The target is a Cupin 2 conserved barrel domain-containing protein.

Target sequence: MTMISKDRDVAFHRKGWGYEKLMANSELYCGKLLVVETGLRCSIHFHKLKDETFYIQDGCIIMRVWEDDSHGWPTGPMVFLEEFPNIEHGSEFLMEKGDRLVIPPNTPHQFIGVDAQSTIIEISTQHFEDDSYRIQKGD

Starting nanobody: DVQLQASGGGSVQAGGSLRLSCVASQNIQRFVYMGWYRQVPGSQRERVALIWSGKKDSAGSVEGRFTISRDNAKNSIYLQMNNLKPEDSAVYYCRALLNGDYWGQGTQVTVSS

The two are predicted to dock like this:
């Protein structure tokens, strides 16, 4: 079914680190626009179903990725505040305009703004609200 | 709760070198990233170099001439600036991200022809 949507009608979600717009979410794919402010970060989280790619349309971020899942990732409020401060690092990638990174399911990750404002396109499989597992609270 | 003290600026002839220092009031191994920025009057701050997790990157405009480094024992980062040009004249600021976004007071670099 072909239809047009105006920008003012796109689902918009304000976050502590900036905002996101849900551009598409179907059974086949999802697209989000993420705008992150300098020095702010999203939660450290993972998905059990979603397979996603982050593409930097403008600006610069640090993406943190944790690929060791041999013991399962902790979930719940007590874990978020203390267990992953600056003690246990995964891989950290500087991503600039044009760069992209694939985040498969079960892969904790966090983006952190470096430039004054950074714009990220998230391309993924279908998004489900109950498929986000937060390990550490962001901004 | 994080203080950054930048120093090492000054006046130098074109082609010369300077080394900037930034001392942090906390253990810099805990920081997400640190970096050097510069600003000329009337312009926005420009990222010059960034250091994170032992990796580093310099902006294209200064690539090959400026090198960021870190000394964990001294809680310091440095910017080695070689082959300076008049267009490098600016106030240089160090920046650090930890639980918040922190900036030093800046140090003036002036490069004369």
């Amino acid at each position: 079914m072909t239809m047009i949507s105006k920008d003012r009608d796109v689902a918009f979600h304000r976050k502590g680190w900036g905002y996101e717009k849900l551009m598409a979410n179907s059974e086949l794919y999802c697209g989000k626009l993420l705008v992150v402010e300098t020095g702010l970060r999203c939660s450290i989280h993972f998905h059990k179903l979603k397979d996603e790619t982050f593409y930097i349309q403008d600006g610069c971020i640090i993406m943190r990725v944790w690929e060791d899942d041999s013991h399962g990732w902790p979930t719940g409020p007590m874990v978020f505040l203390e267990e992953f401060p600056n003690i246990e690092h995964g891989s950290e990638f500087l991503m600039e305009k044009g760069d992209r990174l694939v985040i498969p399911p079960n892969t904790p990750h966090q983006f952190i703004g470096v430039d004054a404002q950074s714009t990220i396109i998230e391309i993924s499989t279908q998004h489900f609200e109950d498929d986000s597992y937060r390990i550490q609270k962001g901004d | 709760d994080v203080q950054l003290q930048a120093s090492g600026g000054g006046s130098v002839q074109a082609g010369g070198s300077l080394r900037l220092s930034c001392v942090a009031s906390q253990n810099i191994q805990r920081f997400v990233y640190m970096g050097w920025y510069r600003q000329v009057p009337g312009s926005q701050r420009e990222r010059v170099a960034l250091i994170w997790s032992g990796k580093k990157d310099s902006a294209g405009s200064v690539e090959g001439r400026f090198t960021i480094s870190r000394d964990n024992a001294k809680n310091s980062i440095y910017l080695q600036m070689n082959n300076l040009k008049p267009e490098d004249s600016a106030v240089y600021y160090c920046r650090a991200l930890l639980n918040g976004d922190y900036w030093g007071q800046g140090t003036q670099v002036t490069v004369s022809s």

All structures and binding effects described here are computed predictions, not measurements.

The first mutant changes the nanobody's Tyr33 to Arg (numbering runs sequentially along each chain). This CDR1 tyrosine rests on target Val114 and hydrogen bonds to the backbone of target Gly113. Predicted affinity decreases sharply, and no reliable pose emerges. A flexible, charged side chain probably replaces the ring poorly. The starting design remains the incumbent, the best so far.

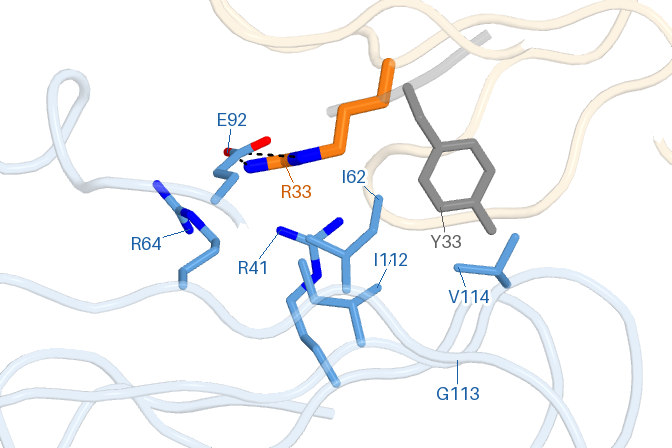
Tyr33 (gray) to Arg (orange), with target residues in blue, including Ile62, Gly113 and Val114. Only one of the repeated predictions is pictured each time, with dashes for its possible hydrogen bonds; some don't hold up in repeat predictions, and the text doesn't count them.

Next door in CDR1, Val32 to Tyr replaces a residue that only grazes target Arg41, Glu92 and Ile112. The substitution is predicted to be severely damaging. The complex cannot be modelled with confidence, perhaps because tyrosine is too large for the space.

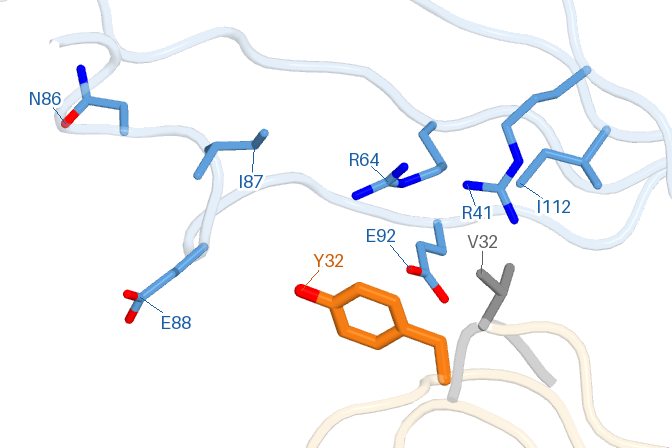
Val32 to Tyr, near target Arg41, Arg64, Glu92 and Ile112.

In CDR3, Leu97 to Phe enlarges a side chain lying against target Gly39. This is predicted to diminish binding. The ring keeps that contact and reaches target Arg41 and Ile112, while a backbone hydrogen bond to Arg41 shifts from binder Leu98 to Asn99. The loop may have to adjust unfavorably to fit it.

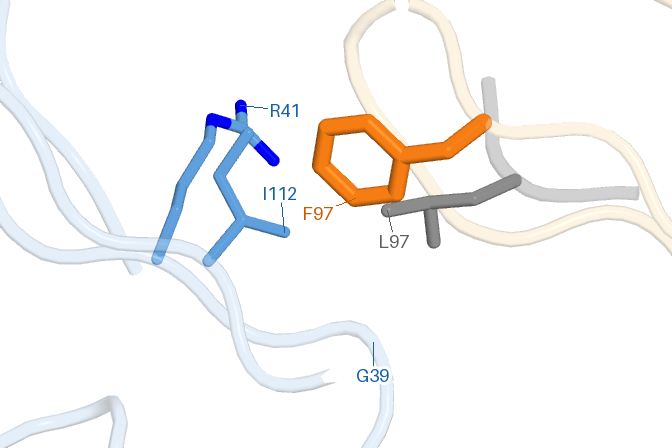
Leu97 to Phe, beside target Gly39, Arg41 and Ile112.

Asn99 to Gly removes a CDR3 side chain at a position that merely brushes target Arg41. The change is predicted to destabilize the complex greatly, leaving no trustworthy pose. So faint a contact hardly explains this, but glycine may make the loop too flexible.

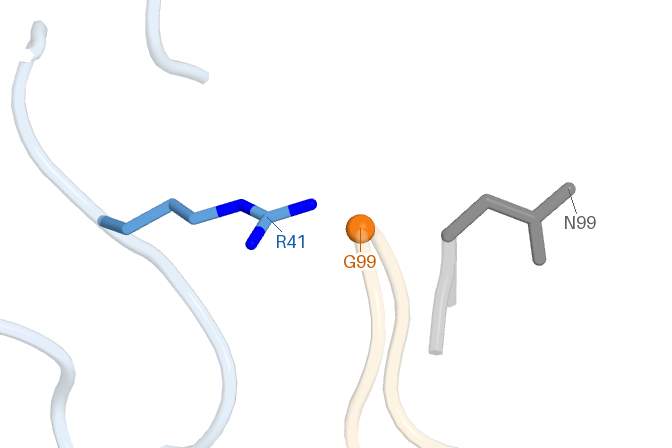
Asn99 to Gly, with target Arg41.

Arg95 to Asp reverses a charge in CDR3, where arginine hydrogen bonds to target Thr38 and the backbone of target Val114. A steep decrease in predicted affinity follows, and the binder's placement becomes uncertain. Aspartate is short and cannot donate hydrogen bonds, so it presumably loses both links.

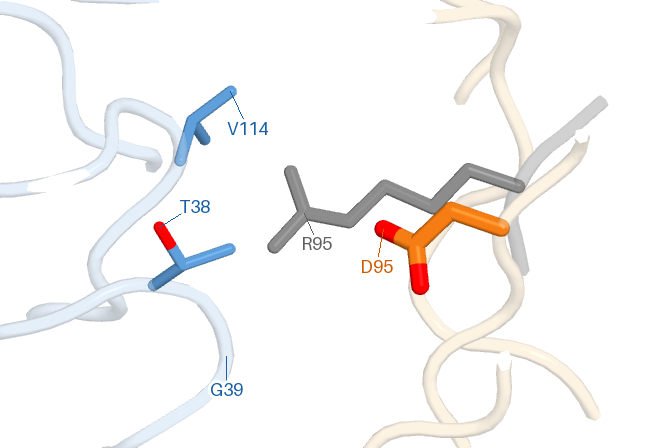
Arg95 to Asp, near target Thr38, Gly39 and Val114.

Tyr33 to Phe takes the hydroxyl off the CDR1 residue that bonds to target Gly113 and leans on target Val114. It is predicted to be tolerated, with no clear gain, so the incumbent stays. Phenylalanine loses the hydrogen bond but sits against target Ile62 and Val114, suggesting that the ring matters more than its hydroxyl.

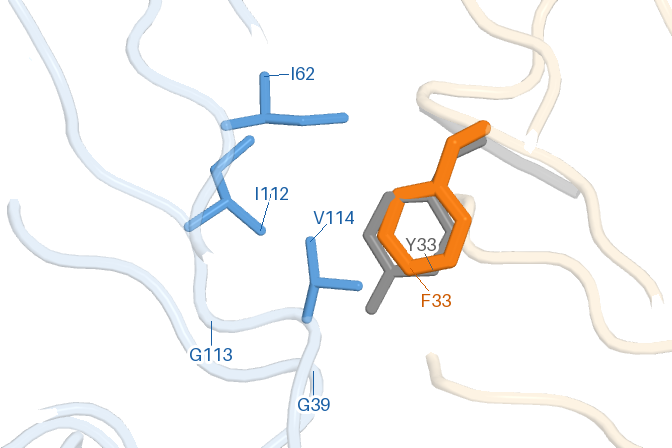
Tyr33 to Phe, with target Ile62, Gly113 and Val114.

In CDR2, Asp57 to Ser replaces an acid that contacts target Leu94 and lies close to the likewise negative target Glu96. Predicted affinity increases, and this mutant becomes the incumbent. Serine makes little contact with either, while binder framework residue Tyr37 gains a hydrogen bond to the target's Val114 backbone. Relief of charge repulsion probably outweighs the lost packing.

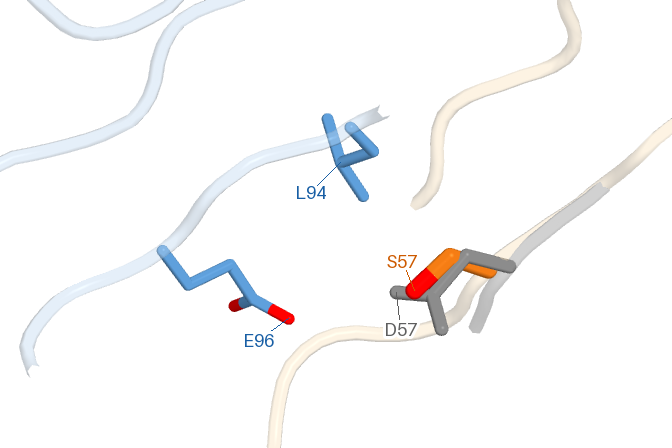
Asp57 to Ser, beside target Leu94 and Glu96.

Val32 to Ile adds one carbon to the CDR1 residue that skims target Arg41, Glu92 and Ile112. The substitution is predicted to boost binding and is carried forward with Ser57. Isoleucine settles against target Arg64 and Ile112, and binder Leu97 also reaches Ile112, although binder Lys55 loses its hydrogen bond to the target's Glu92 backbone. Modest growth seems to fill a gap that tyrosine would overfill.

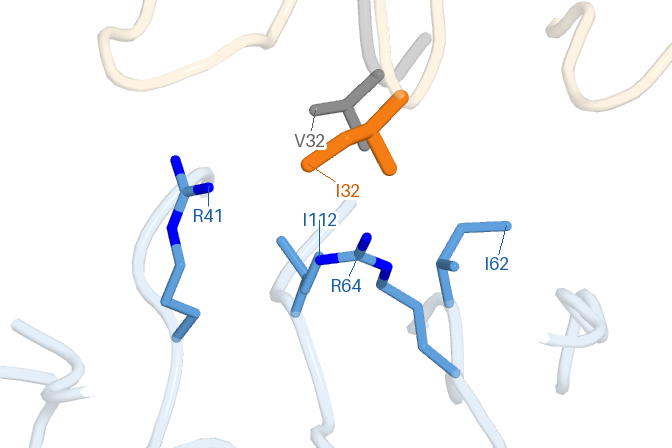
Val32 to Ile, among target Arg41, Ile62, Arg64 and Ile112.

Asp101 to Thr alters a CDR3 residue in only marginal contact with target Thr38 and Gly39. It is predicted to be highly damaging. Threonine just grazes Gly39, and binder Ile32 loses its packing against target Arg64. These changes scarcely account for the size of the effect; the aspartate may help shape the loop.

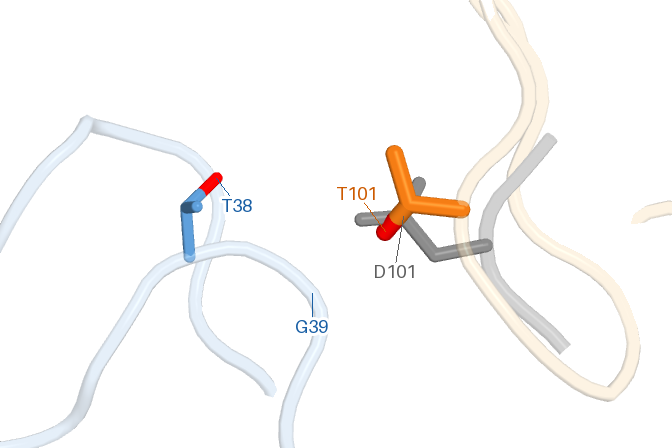
Asp101 to Thr, near target Thr38 and Gly39.

At the same position, Asp101 to Trp puts a large aromatic group where the acid lightly meets target Thr38 and Gly39. Predicted affinity decreases greatly, with no dependable bound structure. Added bulk, lost charge or both could be responsible.

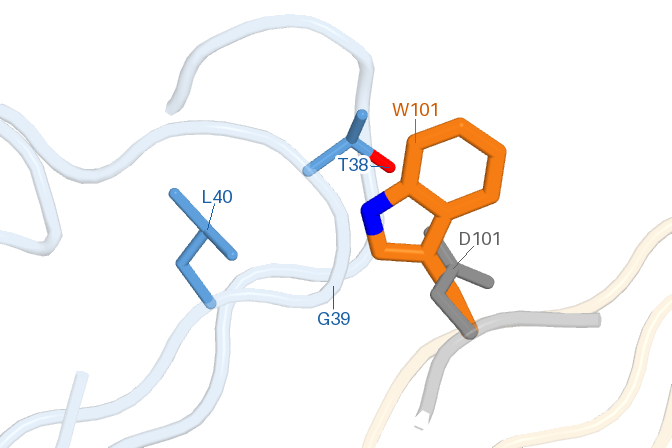
Asp101 to Trp, with target Thr38, Gly39 and Leu40.

Trp52 to Asn shrinks a CDR2 residue that covers target Ile62, Glu92 and Leu94 and hydrogen bonds to the Glu92 backbone. This is predicted to destabilize the complex severely. Asparagine hardly reaches Glu92, binder Tyr33 and Tyr37 lose their bonds to the target backbone, and binder Leu50 trades target Val114 for Leu94. The broad indole ring appears to seat the surrounding interface.

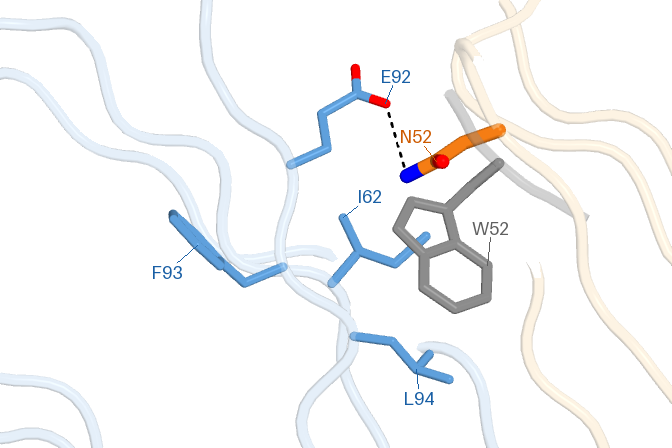
Trp52 to Asn, facing target Ile62, Glu92, Phe93 and Leu94.

Leu97 to Gln introduces an amide where the CDR3 leucine now contacts target Gly39 and Ile112. Predicted affinity is essentially unchanged, and the incumbent keeps leucine. Glutamine still touches Ile112 and hydrogen bonds to the target's Gly39 backbone and Arg41. Those bonds may only repay the cost of taking an amide out of water.

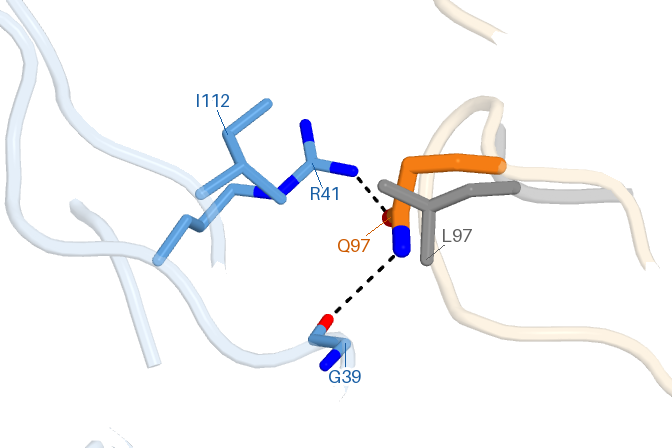
Leu97 to Gln, beside target Gly39, Arg41 and Ile112.

With Arg95 to Leu, a nonpolar side chain replaces the CDR3 arginine that bonds to target Thr38 and Val114. The mutant is predicted to diminish binding. Leucine makes neither bond and only brushes Thr38. Binder Tyr33 gains a bond to the target's Gly39 backbone, but binder Ile32 comes off target Arg64. Together with the aspartate result, this suggests that the position needs a long hydrogen bond donor.

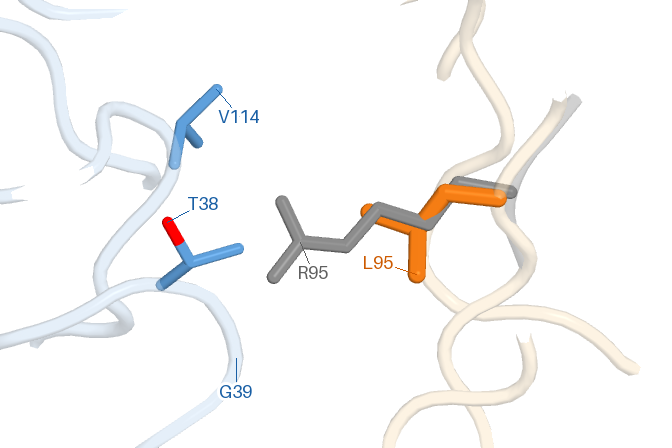
Arg95 to Leu, near target Thr38, Gly39 and Val114.

Asp101 to Tyr places a phenol ring at the CDR3 position that skirts target Thr38 and Gly39. The result is a large decrease in predicted affinity, even though tyrosine lies against target Gly39 and Leu40 and binder Arg95 adds packing with Thr38. The contacts do not explain the loss. Threonine, tryptophan and tyrosine all remove the carboxylate, which may be the common cause.

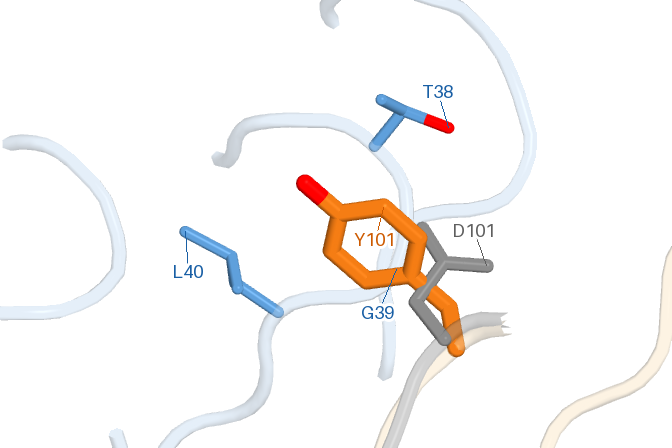
Asp101 to Tyr, with target Thr38, Gly39 and Leu40.

Leu97 to Asn exchanges the CDR3 leucine resting on target Gly39 and Ile112 for a short amide. It is predicted to be advantageous and joins Ile32 and Ser57 in the incumbent. Asparagine hydrogen bonds to the target's Gly39 backbone and Arg41 but gives up Ile112. Binder Asp101 closes against Gly39, while binder Ser53 loses its bond to target Glu92. Since glutamine bonds to the same partners without benefit, the shorter chain may do so with less strain or less loss of freedom.

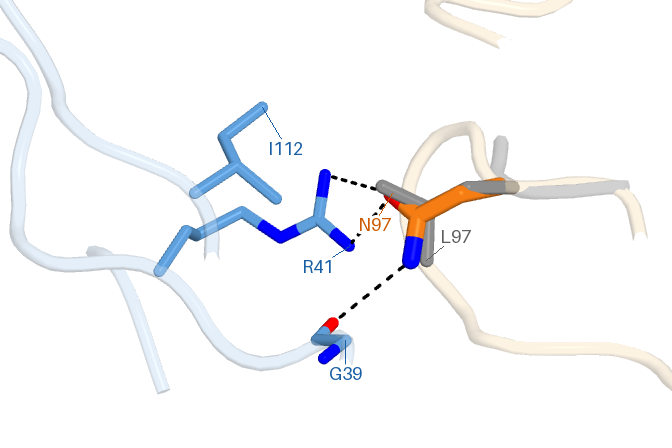
Leu97 to Asn, beside target Gly39, Arg41 and Ile112.

Trp52 to Glu puts an acid in place of the CDR2 ring that spans target Ile62, Glu92 and Leu94. Binding is predicted to diminish drastically. Glutamate retains packing only with Ile62 and brings its negative charge near Glu92. Lost surface and repulsion probably outweigh the gains elsewhere, where binder Leu50 meets Leu94 and binder Ser53 recovers its bond to Glu92.

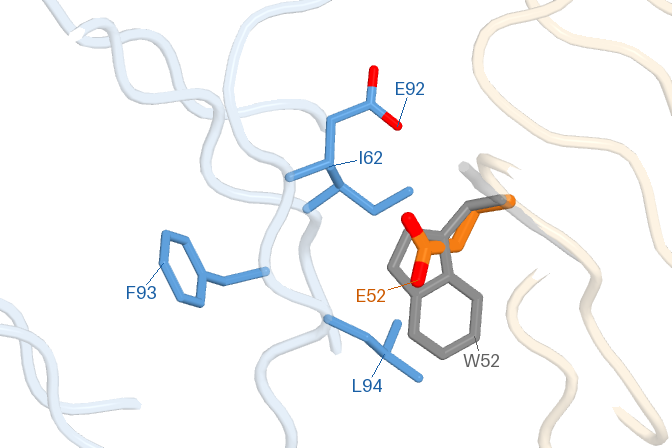
Trp52 to Glu, facing target Ile62, Glu92, Phe93 and Leu94.

Leu98 to Arg changes a CDR3 residue whose backbone hydrogen bonds to target Arg41. The substitution is predicted to be tolerated but brings no advantage and is not kept. Only a glancing contact with Arg41 remains, and binder Tyr33 loses the packing against target Ile62 that it has in the incumbent. The contacts leave unclear why these losses cost so little.

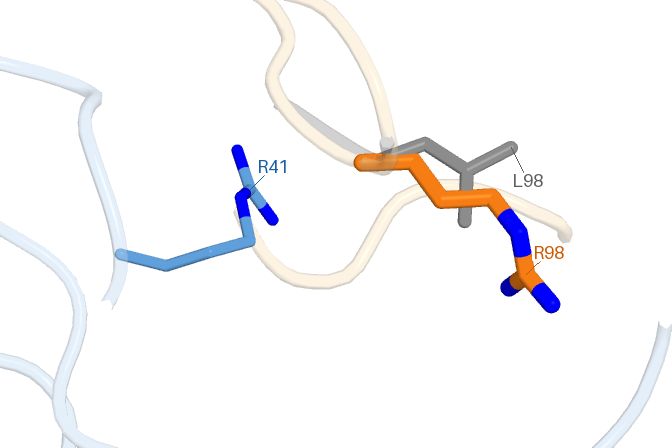
Leu98 to Arg, with target Arg41.

Tyr33 to Phe is now made in the current incumbent, where the CDR1 tyrosine contacts target Ile62 and Val114 and bonds to the target's Gly113 backbone. Predicted affinity holds about level, so tyrosine stays. Phenylalanine keeps only the Val114 contact, suggesting that a ring on this valine is the position's main contribution.

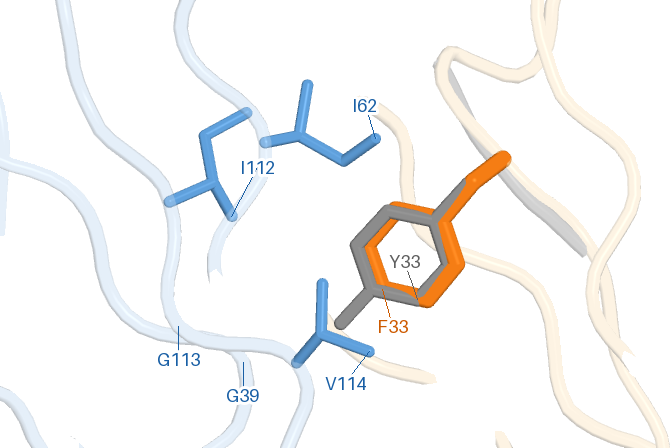
Tyr33 to Phe, near target Ile62, Ile112, Gly113 and Val114.

The best design overall combines Val32 to Ile, Asp57 to Ser and Leu97 to Asn. Its predicted affinity is far higher than that of the starting nanobody, and its interface is modelled with confidence.

Final nanobody: DVQLQASGGGSVQAGGSLRLSCVASQNIQRFIYMGWYRQVPGSQRERVALIWSGKKSSAGSVEGRFTISRDNAKNSIYLQMNNLKPEDSAVYYCRANLNGDYWGQGTQVTVSS

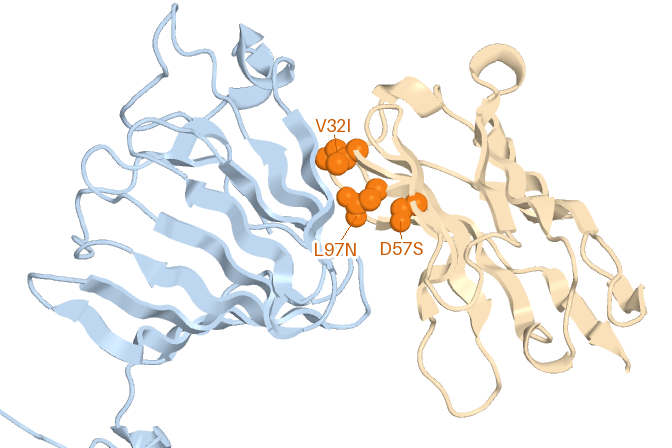
The final complex, with the target pale blue, the binder pale orange and the substituted side chains as orange spheres.

Against this target, the predictions favor a binder that covers the nonpolar patch of target Ile62, Leu94, Ile112 and Val114 and hydrogen bonds to the backbone around it. On the binder, that means tryptophan at 52, tyrosine or phenylalanine at 33, and a medium aliphatic side chain such as isoleucine at 32. In CDR3 they favor Arg95, reaching target Thr38 and Val114, and a short amide at 97, facing target Gly39 and Arg41. Binder Arg47 forms salt bridges with target Glu96 and Asp115, although no mutant tests their value.

The predictions disfavor acids at binder positions 52 and 57, near target Glu92 and Glu96, as well as aromatic bulk at 32 or 97 and arginine at 33. They also favor keeping binder Asn99 and Asp101, where every replacement tried is predicted to be very damaging despite the modest contact these residues make with the target.